# Nanobody swaps at the surface of RNA polymerase subunit 8B

The surface covered by this nanobody ran from the target's N-terminal tail along a strand of hydrophobic and acidic residues, with a loop, short helices and basic side chains nearby. The target was subunit 8B of DNA-directed RNA polymerases II, IV and V from Arabidopsis thaliana. All structures and outcomes here were computed predictions, untested by experiment.

Target sequence: MASNIIMFEDIFVVDKLDPDGKKFDKVTRVEARSHNLEMFMHLDVNTEVYPLAVGDKFTLAMAPTLNLDGTPDTGYFTPGAKKTLADKYEYIMHGKLYKISERDGKTPKAELYVSFGGLLMLLQGDPAHISHFELDQRLFLLMRKL

Starting nanobody: EVQLLESGGGEVQPGGSLRLSCAASGFTDSFSSQHWYRQAPGKQREWVSTIYGNGNTSYASSVKGRFTISRDNAKNTLYLQMSSLRAEDTAVYYCAKFALWDEDPPSGYYWGQGTLVTVKP

Structure prediction before any mutation:
Amino acid sequence: MASNIIMFEDIFVVDKLDPDGKKFDKVTRVEARSHNLEMFMHLDVNTEVYPLAVGDKFTLAMAPTLNLDGTPDTGYFTPGAKKTLADKYEYIMHGKLYKISERDGKTPKAELYVSFGGLLMLLQGDPAHISHFELDQRLFLLMRKL
Amino acid sequence: EVQLLESGGGEVQPGGSLRLSCAASGFTDSFSSQHWYRQAPGKQREWVSTIYGNGNTSYASSVKGRFTISRDNAKNTLYLQMSSLRAEDTAVYYCAKFALWDEDPPSGYYWGQGTLVTVKP
């Protein structure tokens, strides 16, 4: 079943790992670019759980809920039977969009900043691809290697 | 077999309108993100518009206000309504659909063969 709740998705390719040279146990800062929408991303990933290498391709999606019918997450766990968006992905983080900025100019760019419990994402590109996100919005980030 | 098939292209005068269609077959999901791209002769492929699974739409600045992306889930068909067409809109238009499967076919973007739109000078 396709998800009717996805607000953003594309395929990213890992360009660099830990580009600043700092290395933390279990967490890697990933620098990646997207294939079709030409976005740029920095993303902190728990690479002990989800290893990544330069050149890896992965799909990335963002959604406000994991419930395939679009209902809000209740926080109440119902074991077993109901499929969610998580069933199609390998790595999932939940977080909060804490900053949106926009740079004017001949080639306008927007930046979207999300914190997943302290793991940070910067997503940058054409404002048209991120204009429907809102400050303080809670989001799931979902990844699956291709 | 998974296919995307564009139709509706043709010749039109400046200021005219066309509606492009993209019929999808073989996909098992409802709808993930779907896109229109175009490529004019001698130029790089250019993103035109996207509709996401939740219904949100986005448009390239060059077409915003003139083009409308929409879909009919019952017919598995994506549309691009084009208005106020200009010579610069002349291109082959392609639809693309992202699909995420458990096994085969491979997950990723699928592309149609394209439909030609010509806006006469």

Numbering is sequential along each chain, not by an antibody scheme. Each mutant was built on and compared with the reference, the best design so far. Swapped residues always belong to the binder, and the residues they touched to the target.

1. Gly53 to Ser changed a residue in CDR2, the second binding loop, whose backbone hydrogen-bonded to that of target Ile6. Against the reference, the mutant ranked far lower for predicted binding. Serine bonded to the backbone of Ser3, Ile5 and Ile6, but binder Asn54 lost its hold on Ile6. The added side chain probably disturbed the pairing of the two backbones.

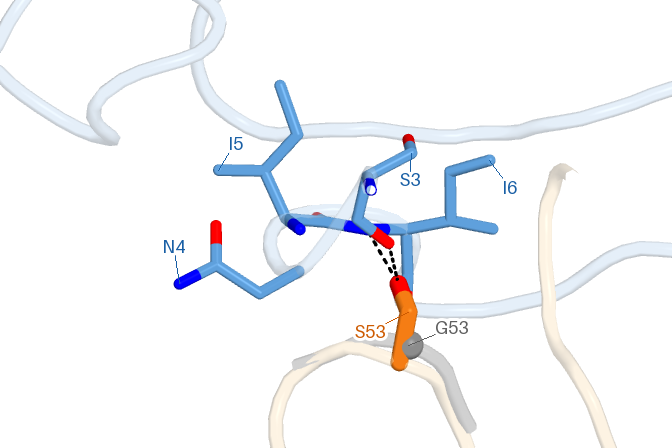
Gly53 to Ser, with the old residue gray, the new one orange, and target Ser3 through Ile6 blue. In every panel, a dashed line is a polar contact in that particular model; the text follows the consensus of the predictions, so the two can differ.

2. Gln34 to Met in CDR1 accompanied Pro106 to Glu and Ser107 to Pro in CDR3. Of these, only Ser107 had grazed the target, at Arg144 and Leu146. Calculations indicated that the swaps strongly disfavored complex formation. No reliable binding arrangement emerged, though relocating a proline may have reshaped CDR3.

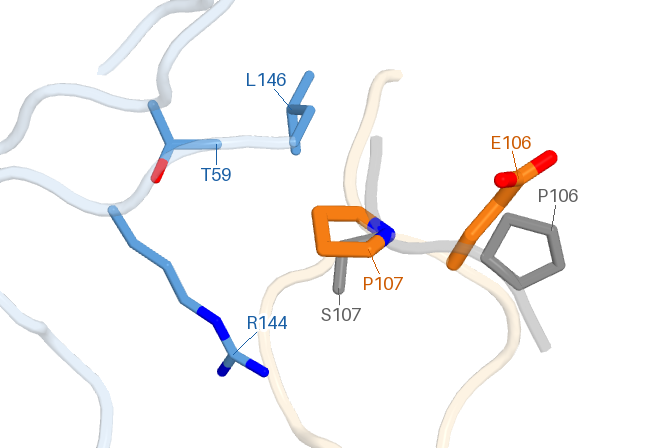
Ser107 to Pro and Pro106 to Glu, with target Thr59, Arg144 and Leu146.

3. Asn54 to Val replaced a CDR2 residue that lay against target Asn4, Ile6 and Met7 and paired with the Ile6 backbone. Once it was made, the predicted interaction was severely undermined. The binder could not be placed with confidence. Valine branches close to the backbone, which may have suited this loop poorly.

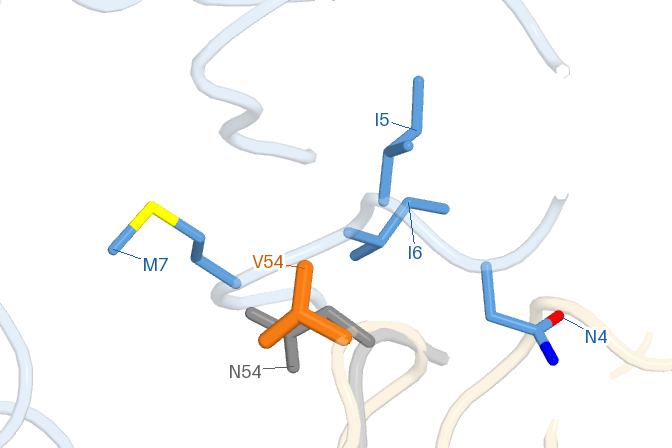
Asn54 to Val, with target Asn4 through Met7.

4. Phe31 to Leu and Ser32 to Gly changed CDR1 residues that brushed target Ala2 and Glu9, respectively, while Tyr109 to Phe changed a CDR3 residue touching Asp10, Ile11 and Asn36. The mutant ranked far below the reference for predicted binding. Leu31 reached Asn4 and Leu68, but Phe109 kept only Asn36. Losing tyrosine's hydrogen bond to Asp10 was one plausible cost.

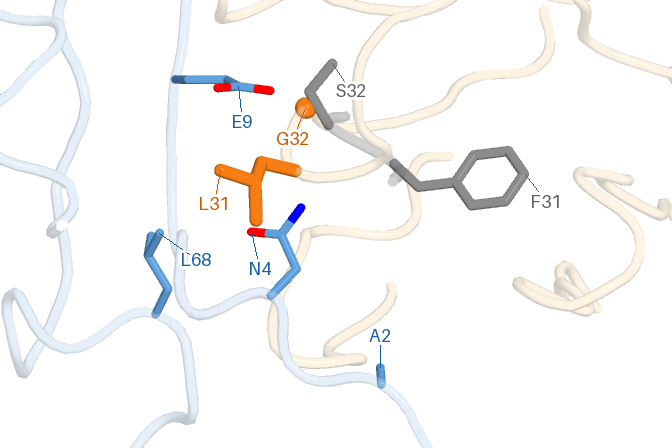
Phe31 to Leu and Ser32 to Gly, with target Ala2, Asn4, Glu9 and Leu68.

5. Leu100 to Trp, Trp101 to Gln and Ser107 to Met all fell in CDR3. Leu100 had rested on target Lys88, Tyr89 and Arg144, Trp101 had made a backbone hydrogen bond with Arg144, and Ser107 had skimmed that arginine. In the calculations, this set strongly disfavored complex formation. The docking became uncertain, perhaps through crowding at position 100 or 107.

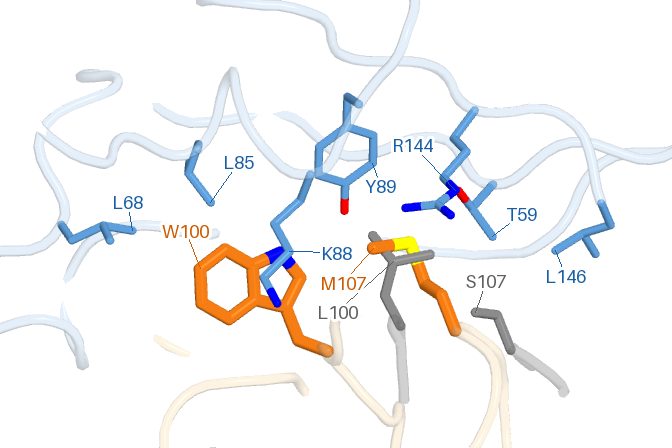
Leu100 to Trp and Ser107 to Met, with target Lys88, Tyr89, Arg144 and Leu146.

6. Ser107 to Phe, alone, altered the light contact with target Arg144 and Leu146. With this swap, the modelled interaction was greatly weakened. No dependable pose remained, suggesting that a position with little contact could still be a poor place for a large hydrophobic ring.

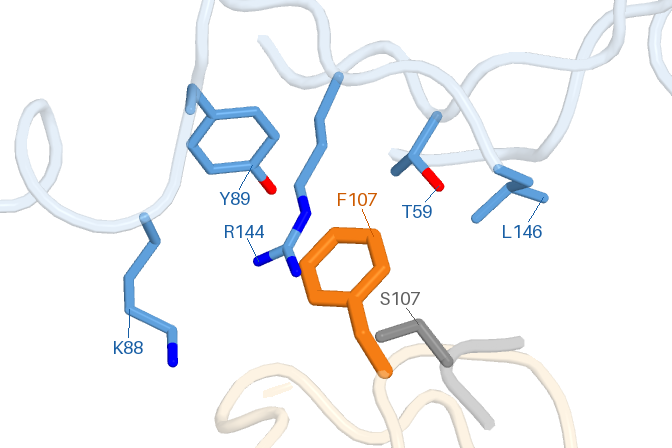
Ser107 to Phe, with target Thr59, Arg144 and Leu146.

7. Tyr52 to Arg, Asn54 to Glu and Tyr109 to Glu introduced charges. Tyr52 in CDR2 had covered target Met7, Phe8 and His132, Asn54 had held the tail, and Tyr109 had bonded to Asp10. Benchmarked against the reference, the mutant ranked far lower for predicted binding. The binder shifted: Arg52 kept only His132, Glu54 met Ser3 and Ile5, and Glu109 moved to target His35. Lost aromatic packing and repulsion from Asp10 may both have contributed.

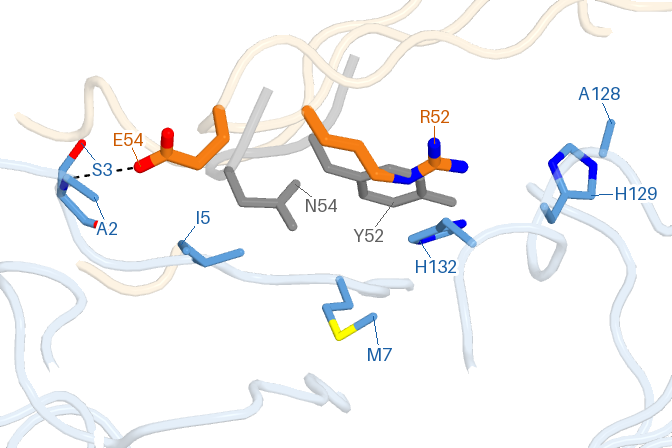
Tyr52 to Arg and Asn54 to Glu, with target Ser3, Ile5, Met7 and His132.

8. Phe31 to Thr, Asn54 to Ser and Ser107 to Asp changed residues lying near target Ala2, against Ile6 and near Arg144, respectively. Calculations indicated that they favored complex formation, and this mutant became the reference. Thr31 hydrogen-bonded to Asn4, Ser54 bonded to the Ile6 backbone through both backbone and side chain, and Asp107 reached target His35 and Asn36. Small hydroxyl-bearing residues plausibly suited the tail's exposed backbone, although no swap could be credited alone.

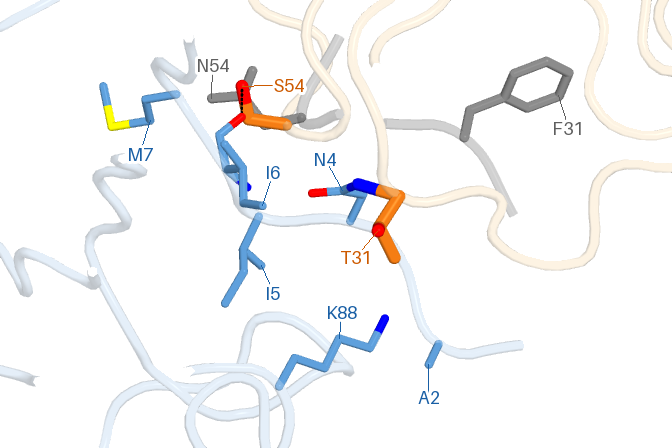
Asn54 to Ser and Phe31 to Thr, with target Ala2 and Asn4 through Met7.

9. Ser30 to Asn changed a CDR1 residue with no steady partner, while Thr31 to Phe and Ser54 to Asn replaced residues bonded to target Asn4 and, for Ser54, Ile6. Once they were made, the predicted interaction was sharply undermined. Asn30 scarcely reached the tail, Phe31 leaned on Ser3, and Asn54 retained the Ile6 backbone pairing. The missing bonds to Asn4 may have mattered.

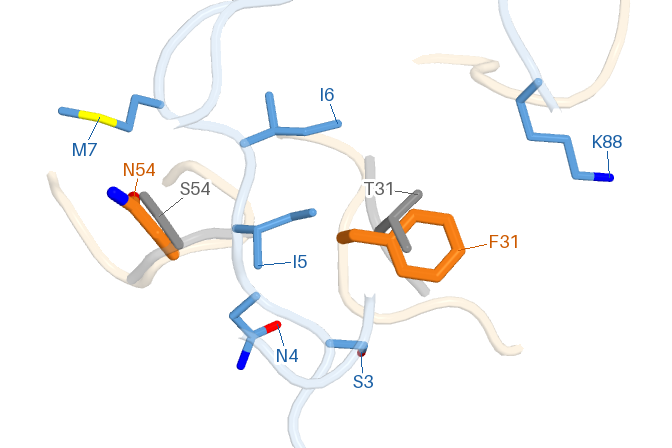
Ser54 to Asn and Thr31 to Phe, with target Ser3 through Met7.

10. Ser58 to Ala removed a CDR2 hydroxyl at the edge of target Ala128. The mutant ranked slightly higher for predicted binding and became the reference. Ala58 settled against Ala128, and binder Tyr52 gained a hydrogen bond to His129. A methyl group probably matched this small nonpolar spot on the helix better.

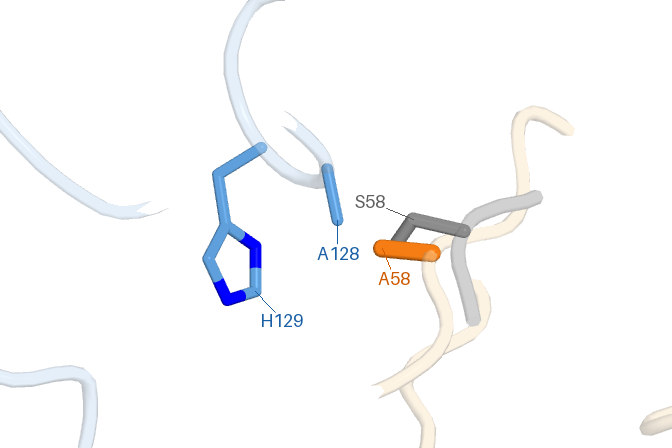
Ser58 to Ala, with target Ala128 and His129.

11. Gln34 to Met changed a residue without steady contacts, while Ser54 to Asn and Ala58 to Ser changed those on the target's tail and Ala128. Calculations found the set about neutral toward complex formation, so the reference stayed. Asn54 preserved the Ile6 pairing, and Ser58 loosened from Ala128. Serine at 54 was apparently not essential in this setting.

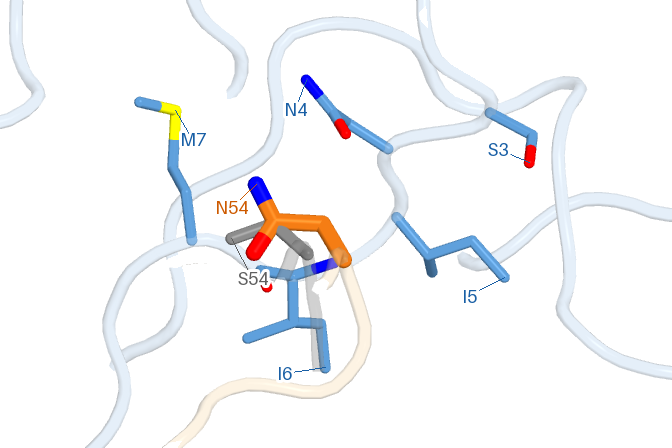
Ser54 to Asn, with target Ser3 through Met7.

12. Ser33 to Arg, Thr50 to Asn and Ser54 to Tyr came together. Ser33 in CDR1 had hydrogen-bonded to target Glu9, Thr50 had brushed Leu37 and His129, and Ser54 had held Ile6. With these swaps, the modelled interaction was severely weakened, and no trustworthy pose was found. Although arginine complements glutamate in charge, large side chains at 33 and 54 may not have fitted.

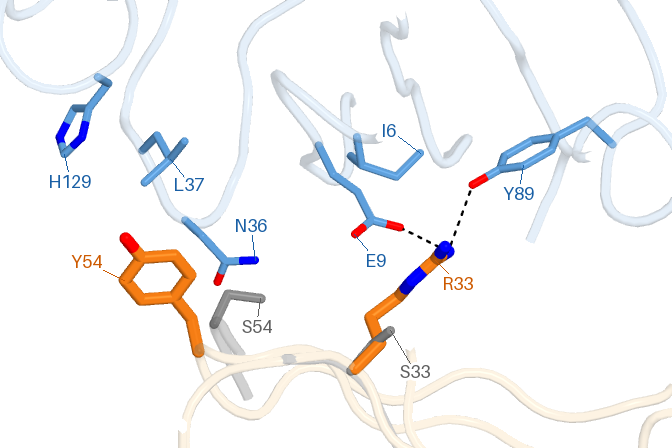
Ser54 to Tyr and Ser33 to Arg, with the old binder laid onto the new pose and target Ile6, Glu9, Leu37 and His129 drawn.

13. Thr57 to Trp, Phe98 to Asn and Trp101 to Glu spanned CDR2 and CDR3. Thr57 had grazed target Ala128, Phe98 had covered Glu9 through Ile11 and Thr59, and Trp101 had lain on Lys88, Tyr89 and Arg144. The mutant ranked far below the reference for predicted binding. Asn98 bonded to Glu9 but left Asp10 and Thr59, while Trp57 and Glu101 hardly engaged. The new bond probably could not replace broad aromatic packing.

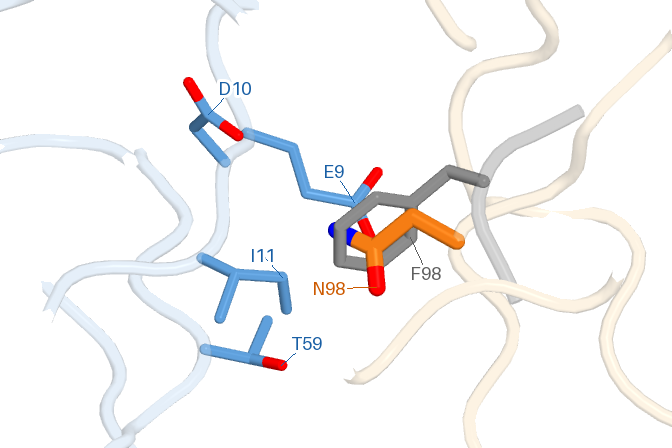
Phe98 to Asn, with target Glu9, Asp10, Ile11 and Thr59.

14. Thr31 to Phe, Ser54 to Asn and Gly108 to Leu changed residues that now touched target Ala2, held Ile6 and skimmed Ile11, respectively. Calculations indicated that they strongly disfavored complex formation. Phe31 met Ile5 and Leu68, and Leu108 met Ile11 and target His35. However, binder Tyr37, Trp47 and Tyr52 lost contacts with Asn36, Ala128 and His132, suggesting that added bulk unsettled the wider interface.

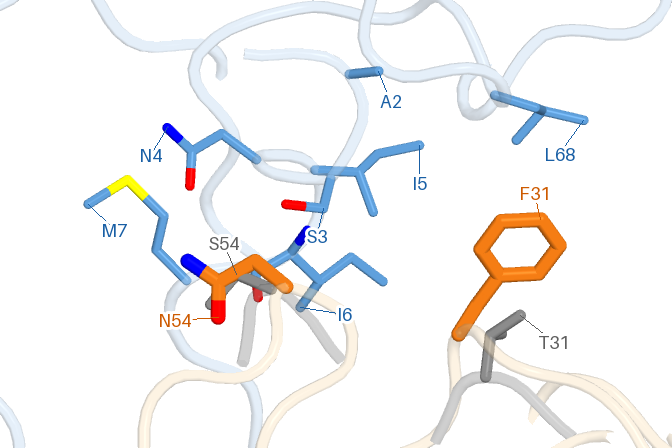
Ser54 to Asn and Thr31 to Phe, with target Ala2 through Met7 and Leu68.

15. Gly53 to Asn, Ser54 to Gln and Asn56 to His enlarged CDR2 residues, the first two paired with target Ile6 and the last resting on His132. Once they were made, the predicted interaction was undermined. Asn53 bonded to the tail backbone and His56 to that of Ala128, while CDR3 gained salt bridges to Arg144. These gains did not explain the decline, although the loop may again have missed glycine's flexibility.

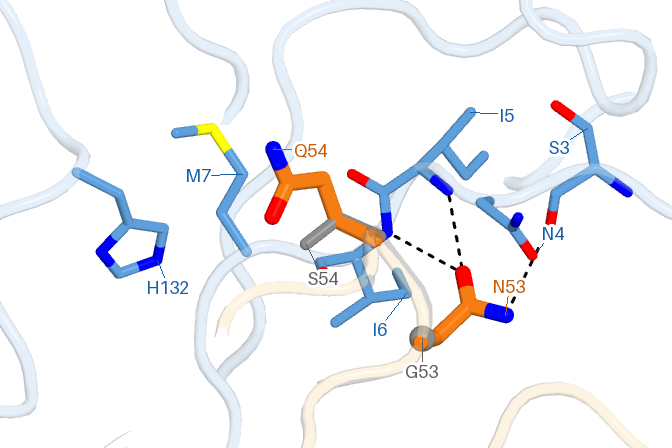
Ser54 to Gln and Gly53 to Asn, with target Ser3 through Met7 and His132.

16. Thr31 to Phe, Trp101 to Leu and Gly108 to Leu replaced residues at target Ala2, the Lys88 patch and the edge of Ile11. The mutant ranked about equally for predicted binding and was not kept. Phe31 spread over Ser3, Ile6, Leu85 and Lys88, Leu101 made a backbone hydrogen bond with Arg144, and Leu108 found Leu146. This may have offset the lost tryptophan packing.

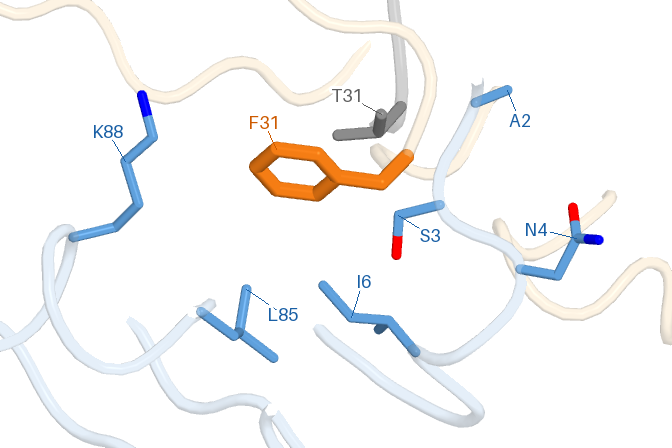
Thr31 to Phe, with target Ser3, Ile6, Leu85 and Lys88.

17. Gly108 to Pro constrained CDR3 where glycine had brushed target Ile11. In the calculations, it disfavored complex formation. Proline pressed against Ile11, but binder Asp107 lost its backbone bond with Asn36 and Trp101 came off Arg144. The stiffer loop perhaps positioned its other residues less well in this background.

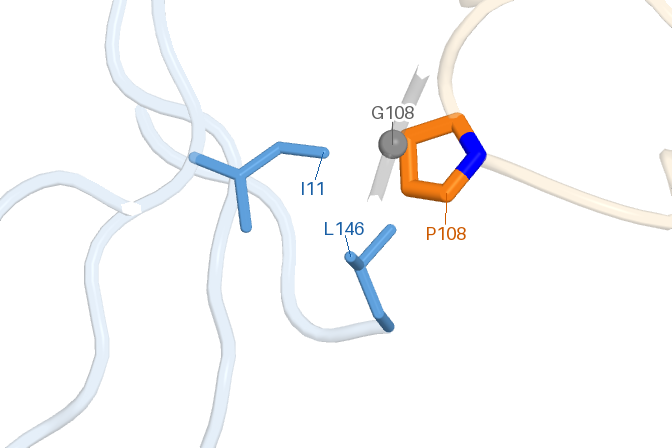
Gly108 to Pro, with target Ile11 and Leu146.

18. Ala99 to Ser, Gly108 to Pro and Tyr109 to Trp were combined in CDR3. Ala99 had lacked a steady partner, Gly108 had lain near target Ile11, and Tyr109 had bonded to Asp10 and touched Asn36. With these swaps, the predicted interaction was slightly strengthened, giving a new reference. Trp109 kept the bond and covered Asp10, Asn36 and Leu37, Pro108 touched Ile11 and Leu146, and Ser99 remained without a partner. Since proline alone had hurt, its companions seemingly compensated, most plausibly through tryptophan's larger ring.

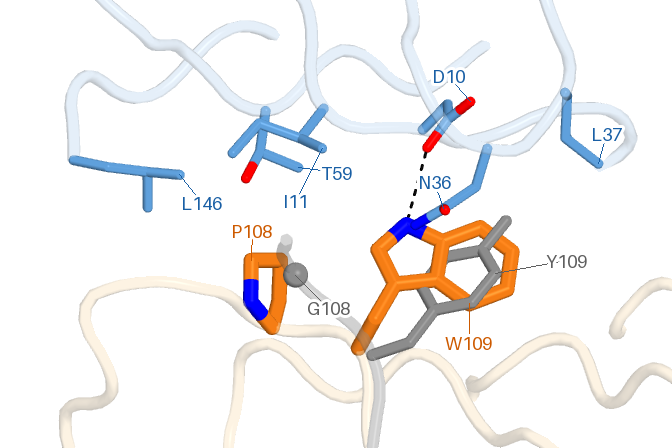
Tyr109 to Trp and Gly108 to Pro, with target Asp10, Ile11, Asn36, Leu37 and Leu146.

19. Thr31 to Phe, Glu103 to Asp and Trp109 to Tyr changed a residue on target Ser3, one without steady contacts, and the ring spanning Asp10, Asn36 and Leu37. Against the reference, the mutant ranked lower for predicted binding. Phe31 touched more of the tail, but Tyr109 kept only Asn36. Losing Asp10 and Leu37 may have outweighed that gain.

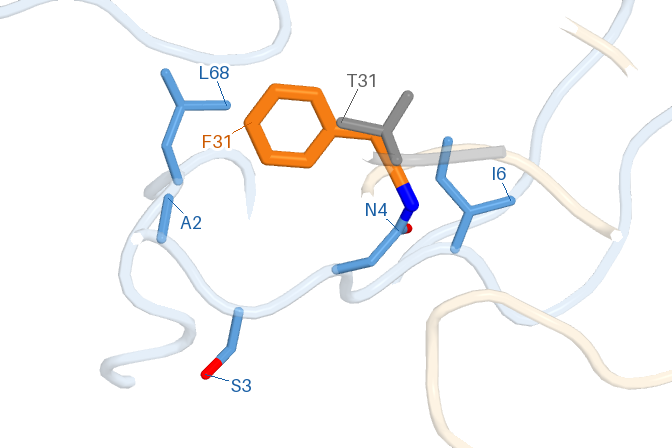
Thr31 to Phe, with target Ala2, Ser3, Asn4 and Leu68.

The best design was mutant 18, which ranked far above the start for predicted binding and had a confidently modelled interface. It carried Phe31 to Thr, Asn54 to Ser, Ser58 to Ala, Ala99 to Ser, Ser107 to Asp, Gly108 to Pro and Tyr109 to Trp.

Final nanobody: EVQLLESGGGEVQPGGSLRLSCAASGFTDSTSSQHWYRQAPGKQREWVSTIYGSGNTAYASSVKGRFTISRDNAKNTLYLQMSSLRAEDTAVYYCAKFSLWDEDPPDPWYWGQGTLVTVKP

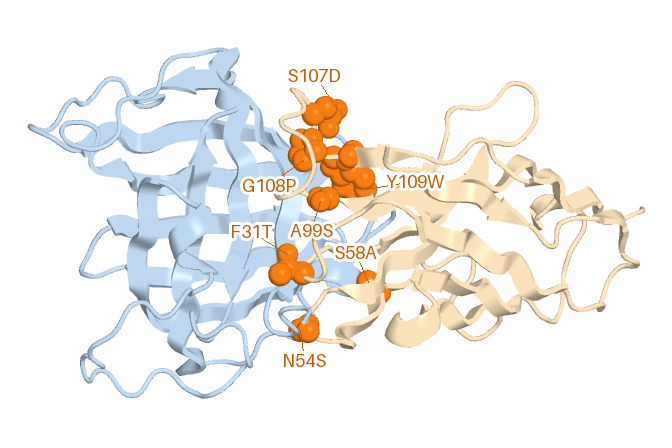
The whole final complex, with the target pale blue, the binder pale orange and side chains differing from the start as orange spheres.

Along the target's tail and strand, the predictions favored small binder residues: Gly53, Ser54 pairing with target Ile6, Ser33 bonding to target Glu9, and usually threonine over phenylalanine at 31. At the helix bearing target Ala128 and His129, they favored a design with Ala58 beside aromatic Trp47 and Tyr52. In CDR3, the preferred design placed Phe98 on the acidic strand, hydrophobic Leu100 and Trp101 by target Lys88, and at 109 a ring able to donate a hydrogen bond to target Asp10. Many of these preferences were inferred from grouped swaps.

Single swaps argued against serine at 53, valine at 54, phenylalanine at 107 and proline at 108 without its companion changes. More broadly, the predictions favored keeping backbone pairing and aromatic packing intact over adding new contacts at their expense.